# Minibinder variants against an AsnC/Lrp ligand binding domain

A methionine on a helix, beside the open edge of a β-strand, marked the site in this study. The target was a transcription regulator AsnC/Lrp ligand binding domain-containing protein from candidate division MSBL1.

Target sequence: MSKFKFHLQLIGNGVEKMVEAIVLITTAVGMEEEVFDEVRKKPEVQKAVLITGQHDIMAIARADDIEEISKVLMTEVRNIDGVKSTSTSIVLR

Starting minibinder, 89 residues: DNYRPVHVLHFKFTFPVKDEDAYNRALLKVLRAFSRYVTLSNKVSEGEEEYAEAAEEAREELLSLIEEANERFPDNLHIESEEYEEPVQ

Here is the predicted structure of the unmutated complex.
Amino acid sequence: MSKFKFHLQLIGNGVEKMVEAIVLITTAVGMEEEVFDEVRKKPEVQKAVLITGQHDIMAIARADDIEEISKVLMTEVRNIDGVKSTSTSIVLR
Amino acid sequence: DNYRPVHVLHFKFTFPVKDEDAYNRALLKVLRAFSRYVTLSNKVSEGEEEYAEAAEEAREELLSLIEEANERFPDNLHIESEEYEEPVQ
């Protein structure tokens, strides 16, 4: 079985129908762990980690379409107490 | 010959926002225009040349909405678009 066919089998059901976003979050001082716990509870959040530098949290979110990813960005993350700003990259192929 | 476009939309959000309804509406317009442009761009890249004019119009609409949003919410929102090509494996 060719490498191309194997690749299509792995991504065909998820990648073509899913929108992914990389979300970098800056929190209020002292709220890093509280915000982290809330972020990783969101059903659209596939992965979240505490990081250092300009941002405190990196999260990867996935949703079926642009409407769902916009909900994560505009309501679910923004409404968490302690979120000061986010830097998000939405990637479509 | 075996390359395809990758489209990225970068957002920087700063809170709180003075007019949340207007902010959310402007952002949603950009996101919807982005999705529409990418769909049409992909059709052209796959050889469906009849969509070329629509893809260009969608691109112009997307860029216009980005400019409008950045101008309207300069302290709370910054949006940039990026395109590059990647090998198809």

All structures and binding outcomes here were computed by a model, and none was measured. The binder's first strand paired with the target strand running from Lys84 to Leu92, while its first helix lay against the target helix bearing Ile66, Ser70, Met74 and Arg78. Each variant was made from the best design so far, called the template, and compared with it.

## 1. Arg4→Gln

Binder Arg4, early in the first strand, rested against target Arg93, bringing two positive charges together. Changing it to glutamine left the predicted hold on the target about as it was. Gln4 only grazed Arg93, so any relief from repulsion may have been offset by lost packing. The starting design remained the template.

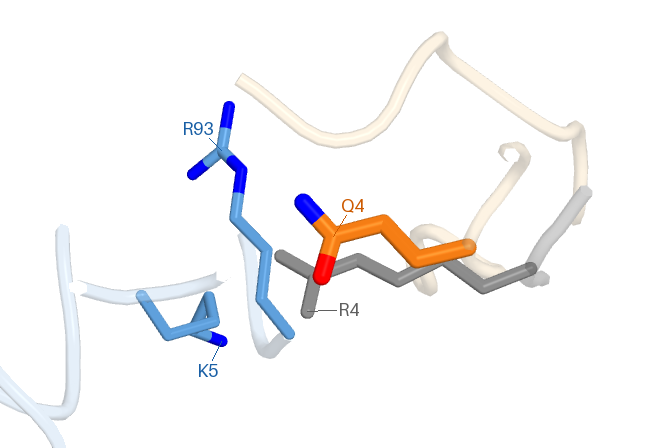
Arg4→Gln near target Lys5 and Arg93, with the old side chain gray, the new one orange and target residues blue. In every panel, a dashed line is a polar contact in that particular model; the text follows the consensus of the predictions, so the two can differ.

## 2. Leu9→Tyr

Tyrosine was evaluated in place of binder Leu9, a strand residue whose backbone hydrogen-bonded to that of target Ile90. This binder was predicted to bind about as strongly as the template. Tyr9 kept the backbone bond, while binder Val8 left target Val91 and, along with binder Tyr84, met target Phe4. The rearrangement apparently brought no net benefit, and Leu9 stayed.

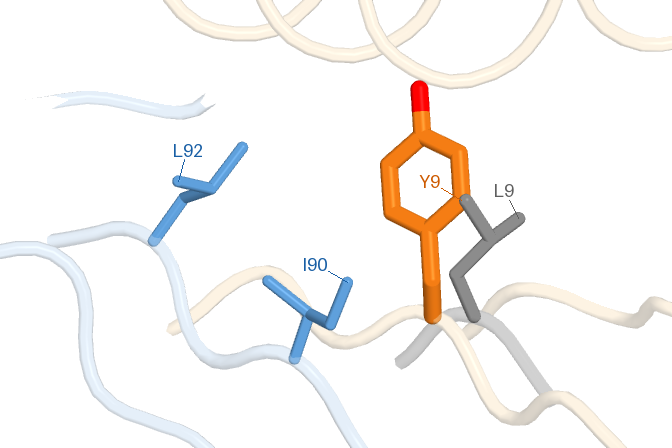
Leu9→Tyr beside target Ile90 and Leu92.

## 3. Leu31→Arg

Leu31, on the binder helix, sat against target Ile66 and Ser70. What the arginine variant did to predicted binding was reduce it, and the edit was dropped. Arg31 could not be placed reliably, so its contacts were unknown. A long, charged side chain probably suited this largely nonpolar space between the helices poorly.

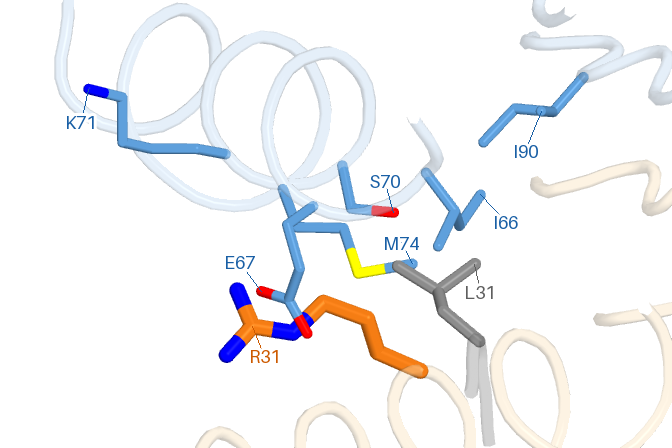
Leu31→Arg with target Ile66, Glu67, Ser70, Lys71, Met74 and Ile90.

## 4. Lys12→Gln

Binder Lys12 made only glancing contact with Thr86 and Ser87 on the target strand. Glutamine here left the modelled grip much the same as the template's. Gln12 settled against target Ser87, but touching this small polar residue seemed to add little, and the edit was not kept.

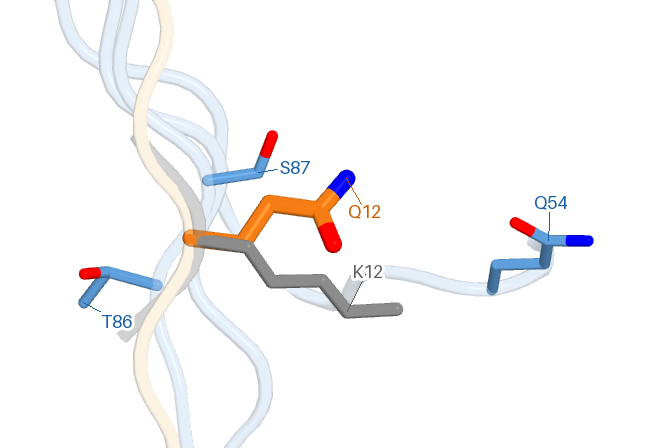
Lys12→Gln near target Gln54, Thr86 and Ser87.

## 5. Leu9→Thr

Threonine was evaluated at binder Leu9, the backbone partner of target Ile90. This binder was predicted to bind more weakly than the template, and it gave no dependable pose. Threonine generally suits strands, so the loss may instead have come from its shorter, more polar side chain supporting the nearby packing less well. Leu9 was retained.

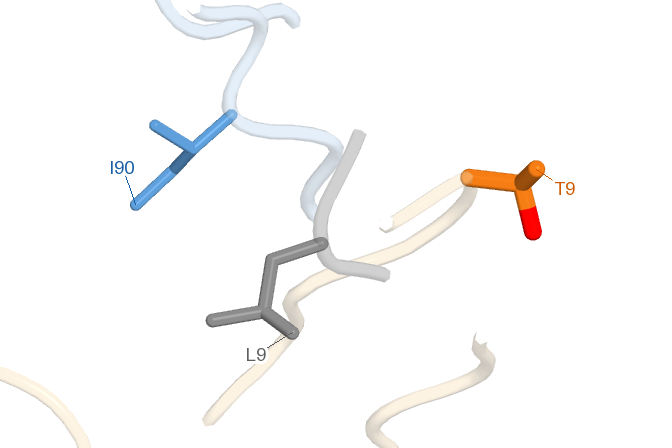
Leu9→Thr laid onto the earlier design's pose, beside target Ile90.

## 6. Asn24→Glu + Leu31→Pro

Both edits fell in the binder helix, where Asn24 touched target Met74 and hydrogen-bonded to target Arg78, and Leu31 lay on target Ile66 and Ser70. What this variant did to predicted binding was improve it greatly, and it became the template.

Glu24 leaned on target Arg78 and formed a salt bridge with it, while Pro31 kept both of leucine's partners. Binder Tyr23 also reached target Arg78, and binder Phe34 reached target Ile66. The charge pair may have helped, and proline, which is compact and can bend a helix, may have adjusted the fit. Neither edit was tested alone, so the credit could not be divided.

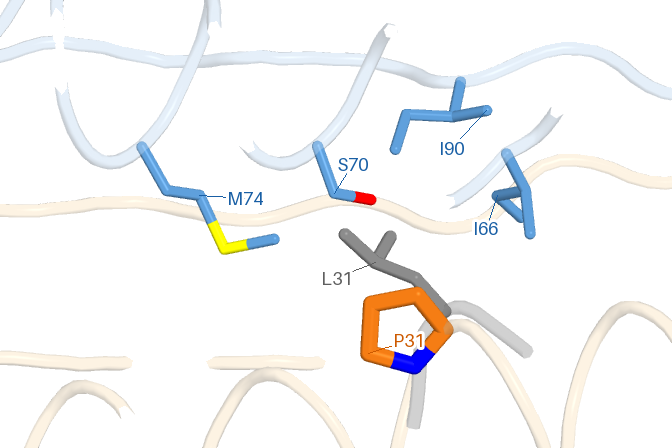
Leu31→Pro among target Ile66, Ser70, Met74 and Ile90.

## 7. Phe13→Glu

Binder Phe13 lay against target Met74 and paired through its backbone with target Thr86. Replacing it with glutamate left the predicted hold tighter than the template's, and the edit was carried forward. Glu13 kept the backbone bond but gave up the methionine, which binder Leu28 now touched. Removing the ring may have let the binder helix settle around target Met74.

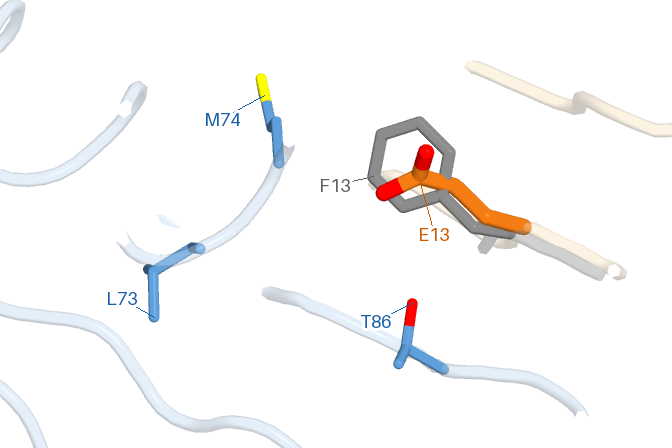
Phe13→Glu near target Leu73, Met74 and Thr86.

## 8. Phe34→Ile

Isoleucine was evaluated at Phe34, a binder helix residue spanning target Ile66 and Leu92. This binder was predicted to bind far more weakly than the template and was set aside. Ile34 still touched both residues, but binder Ser35 lost target Ile66, and binder Val6 lost target Arg93. The shorter, β-branched side chain probably filled the space less well than a ring, though the contacts alone hardly explained so large a drop.

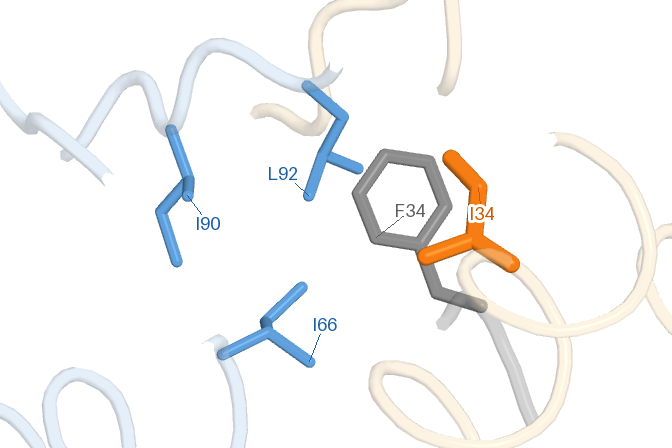
Phe34→Ile with target Ile66, Ile90 and Leu92.

## 9. Glu13→Asp + Phe15→Leu

On the binder strand, Glu13 paired with the backbone of target Thr86. Binder Phe15 paired with target Lys84 and covered target Arg78, Val83, Lys84 and Ser85. What the double edit did to predicted binding was essentially nothing, and the template stood.

Both backbone bonds survived. Asp13 gained packing and a salt bridge with target Arg78, while Leu15 lost target Ser85. The gain and loss may have cancelled, or both may have been minor.

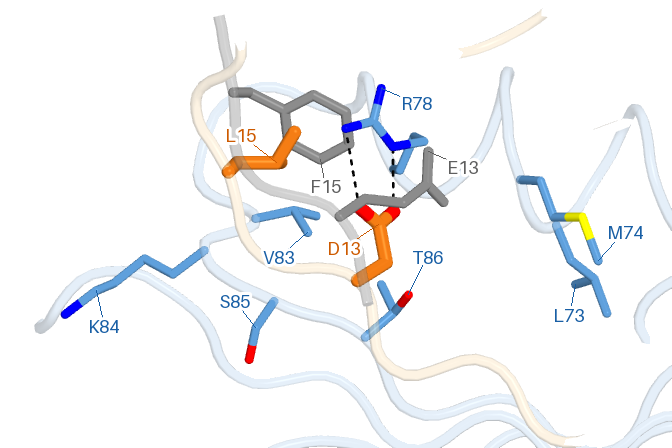
Glu13→Asp + Phe15→Leu with target Leu73, Met74, Arg78 and Val83 through Thr86.

## 10. Val6→Glu

Val6, on the binder strand, rested against target Arg93. Glutamate in its place left the computed hold looser than the template's, so valine stayed. Glu6 touched target Val91 and formed a salt bridge with target Arg93, but that arginine lost its bridge to binder Glu86 and was no longer close to binder Arg4. The edit seemed merely to trade one charge pair for another, at the cost of a good strand-forming residue.

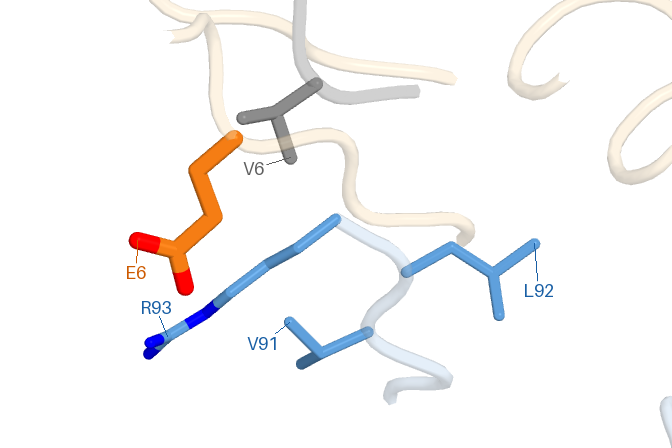
Val6→Glu beside target Val91, Leu92 and Arg93.

## 11. Phe11→Val

Valine was evaluated at binder Phe11, which contacted target Met74 and Ile90 and paired with the backbone of target Thr88. This binder was predicted to bind more strongly than the template and replaced it. Val11 kept the methionine contact and the backbone bond, although it no longer reached target Ile90. Valine's preference for strands, or reduced crowding, may have outweighed that loss.

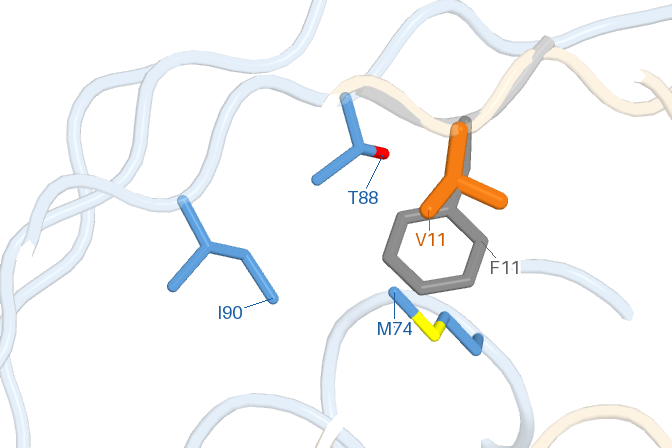
Phe11→Val near target Met74, Thr88 and Ile90.

## 12. Glu13→Gln + Phe15→Asp

Binder Glu13 still paired with target Thr86, and binder Phe15 lay across target Arg78 and Val83 through Ser85. What the two edits did to modelled binding was next to nothing, and neither was kept.

Gln13 retained its pairing, touched target Met74 and Arg78, and hydrogen-bonded to the methionine's backbone. Asp15 lost its backbone bond to target Lys84 and scarcely reached Arg78. Binder Thr14 gained a backbone hydrogen bond to that arginine and binder Phe34 met target Ile66, while binder Glu24 lost its bonds to target Thr75 and Arg78. The new contacts plausibly made up for those lost.

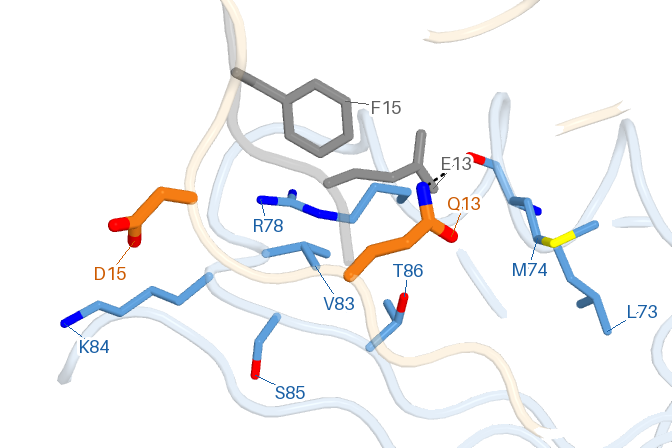
Glu13→Gln + Phe15→Asp with target Leu73, Met74, Arg78 and Val83 through Thr86.

## 13. Glu13→Phe

This edit restored the starting residue at binder position 13, where glutamate made only a backbone bond to target Thr86. It left the predicted hold looser than the template's, so Glu13 remained.

Phe13 regained target Met74, and binder Tyr23 and Phe34 picked up target Arg78 and Ile66, respectively. However, binder Glu24 lost its bonds to target Thr75 and Arg78, and binder Pro31 left target Ser70. As in variant 7, the ring appeared to interfere with the seating of the binder helix.

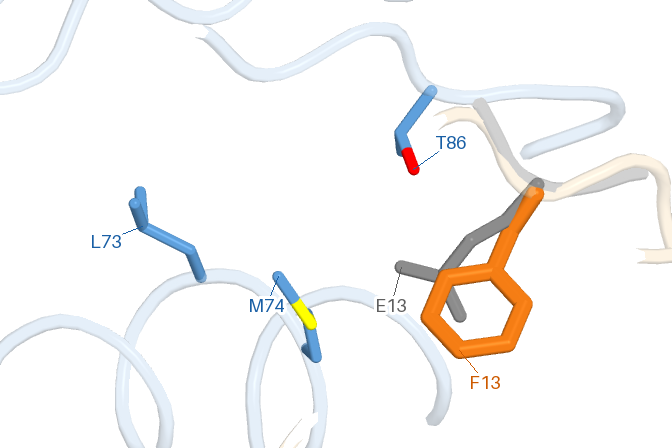
Glu13→Phe near target Leu73, Met74 and Thr86.

## 14. Leu9→Phe

Phenylalanine was evaluated at binder Leu9, still paired through its backbone with target Ile90. This binder was predicted to bind more weakly than the template and was dropped.

Phe9 kept the pairing and pressed against target Met74 and Ile90, and binder Phe34 met target Ile66. Meanwhile, binder Val8, Pro31 and Ser35 lost target Ser89, Met74 and Ile66, respectively. The ring may have displaced its neighbours. Tyrosine had been tolerated here on an earlier template, so size alone was not a sufficient explanation.

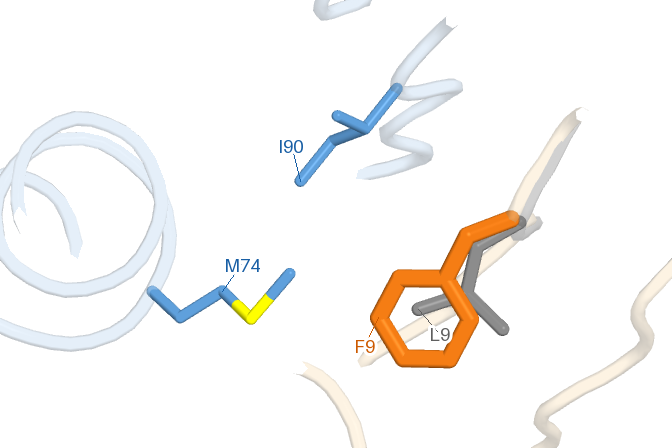
Leu9→Phe beside target Met74 and Ile90.

## 15. His7→Tyr + Val38→Ala

Two binder residues converged on target Leu92: His7 from the strand by a backbone bond, and Val38 from the helix by packing. What this variant did to predicted binding was essentially nothing, and the template was unchanged. Tyr7 kept the bond and added side-chain contact with the leucine, which Ala38 still touched, while binder Val8 lost target Ser89. The larger ring may have compensated for the smaller helix residue.

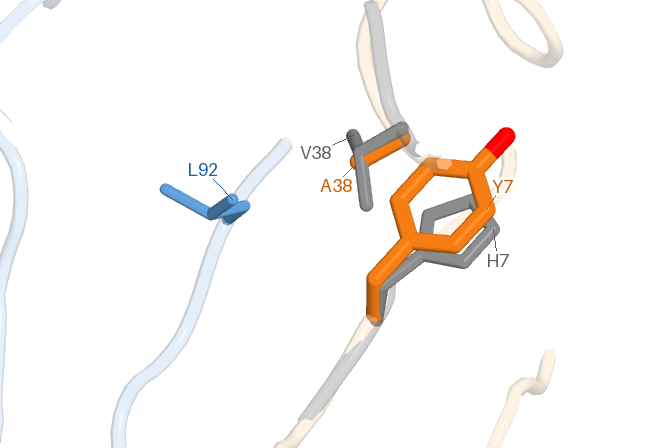
His7→Tyr + Val38→Ala around target Leu92.

## 16. Phe34→Trp

In this template, binder Phe34 rested on target Leu92. Tryptophan left the expected hold about as it was and was not adopted. Trp34 spread across target Ile66, Ile90, Val91 and Leu92. Taken with the isoleucine variant, this suggested that an aromatic ring mattered here and that phenylalanine was already large enough.

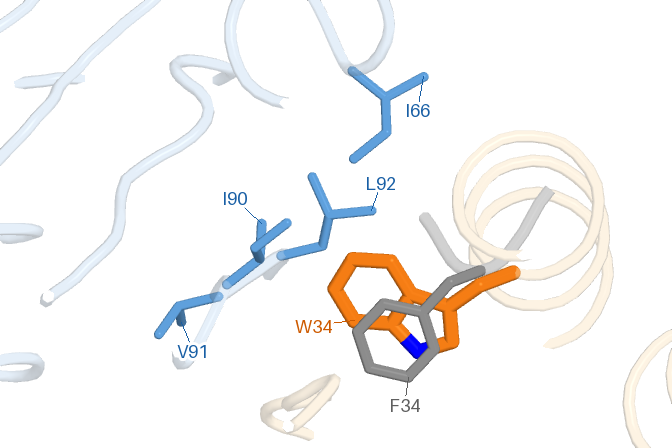
Phe34→Trp with target Ile66, Ile90, Val91 and Leu92.

## The final design and what the target favored

The best design was variant 11, which carried Phe11→Val + Phe13→Glu + Asn24→Glu + Leu31→Pro. Its predicted binding was far better than the start's, and its interface was modelled with confidence.

Final sequence: DNYRPVHVLHVKETFPVKDEDAYERALLKVPRAFSRYVTLSNKVSEGEEEYAEAAEEAREELLSLIEEANERFPDNLHIESEEYEEPVQ

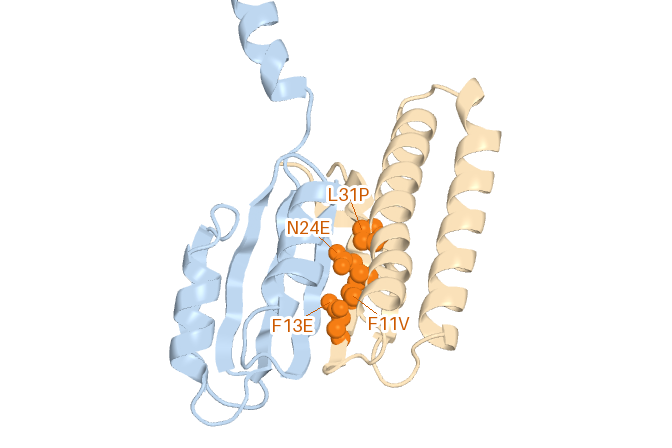
The final complex, with the target pale blue, the binder pale orange and side chains that differ from the start as orange spheres.

The predictions favored a binder strand whose positions 7, 9, 11, 13 and 15 paired with the backbone of target Leu92, Ile90, Thr88, Thr86 and Lys84. Near target Met74, they preferred leucine at binder position 9, a small valine at 11 and a polar residue such as glutamate at 13. Binder Phe15 covered the end of the target strand, though it could be replaced when position 13 changed with it.

On the binder helix, the predictions favored Glu24 and Pro31 as a pair, with the acid facing target Thr75 and Arg78 and the proline joining binder Leu27 and Leu28 around target Met74. Position 34 did best with an aromatic ring against target Leu92. Binder Arg32 and Glu86 supplied salt bridges to target Glu67 and Arg93.

The binder residues disfavored were glutamate at 6, threonine or phenylalanine at 9, phenylalanine at 11 or 13, arginine at 31 and, above all, isoleucine at 34. An added ring contact or salt bridge brought no predicted benefit when it displaced contacts the binder already had.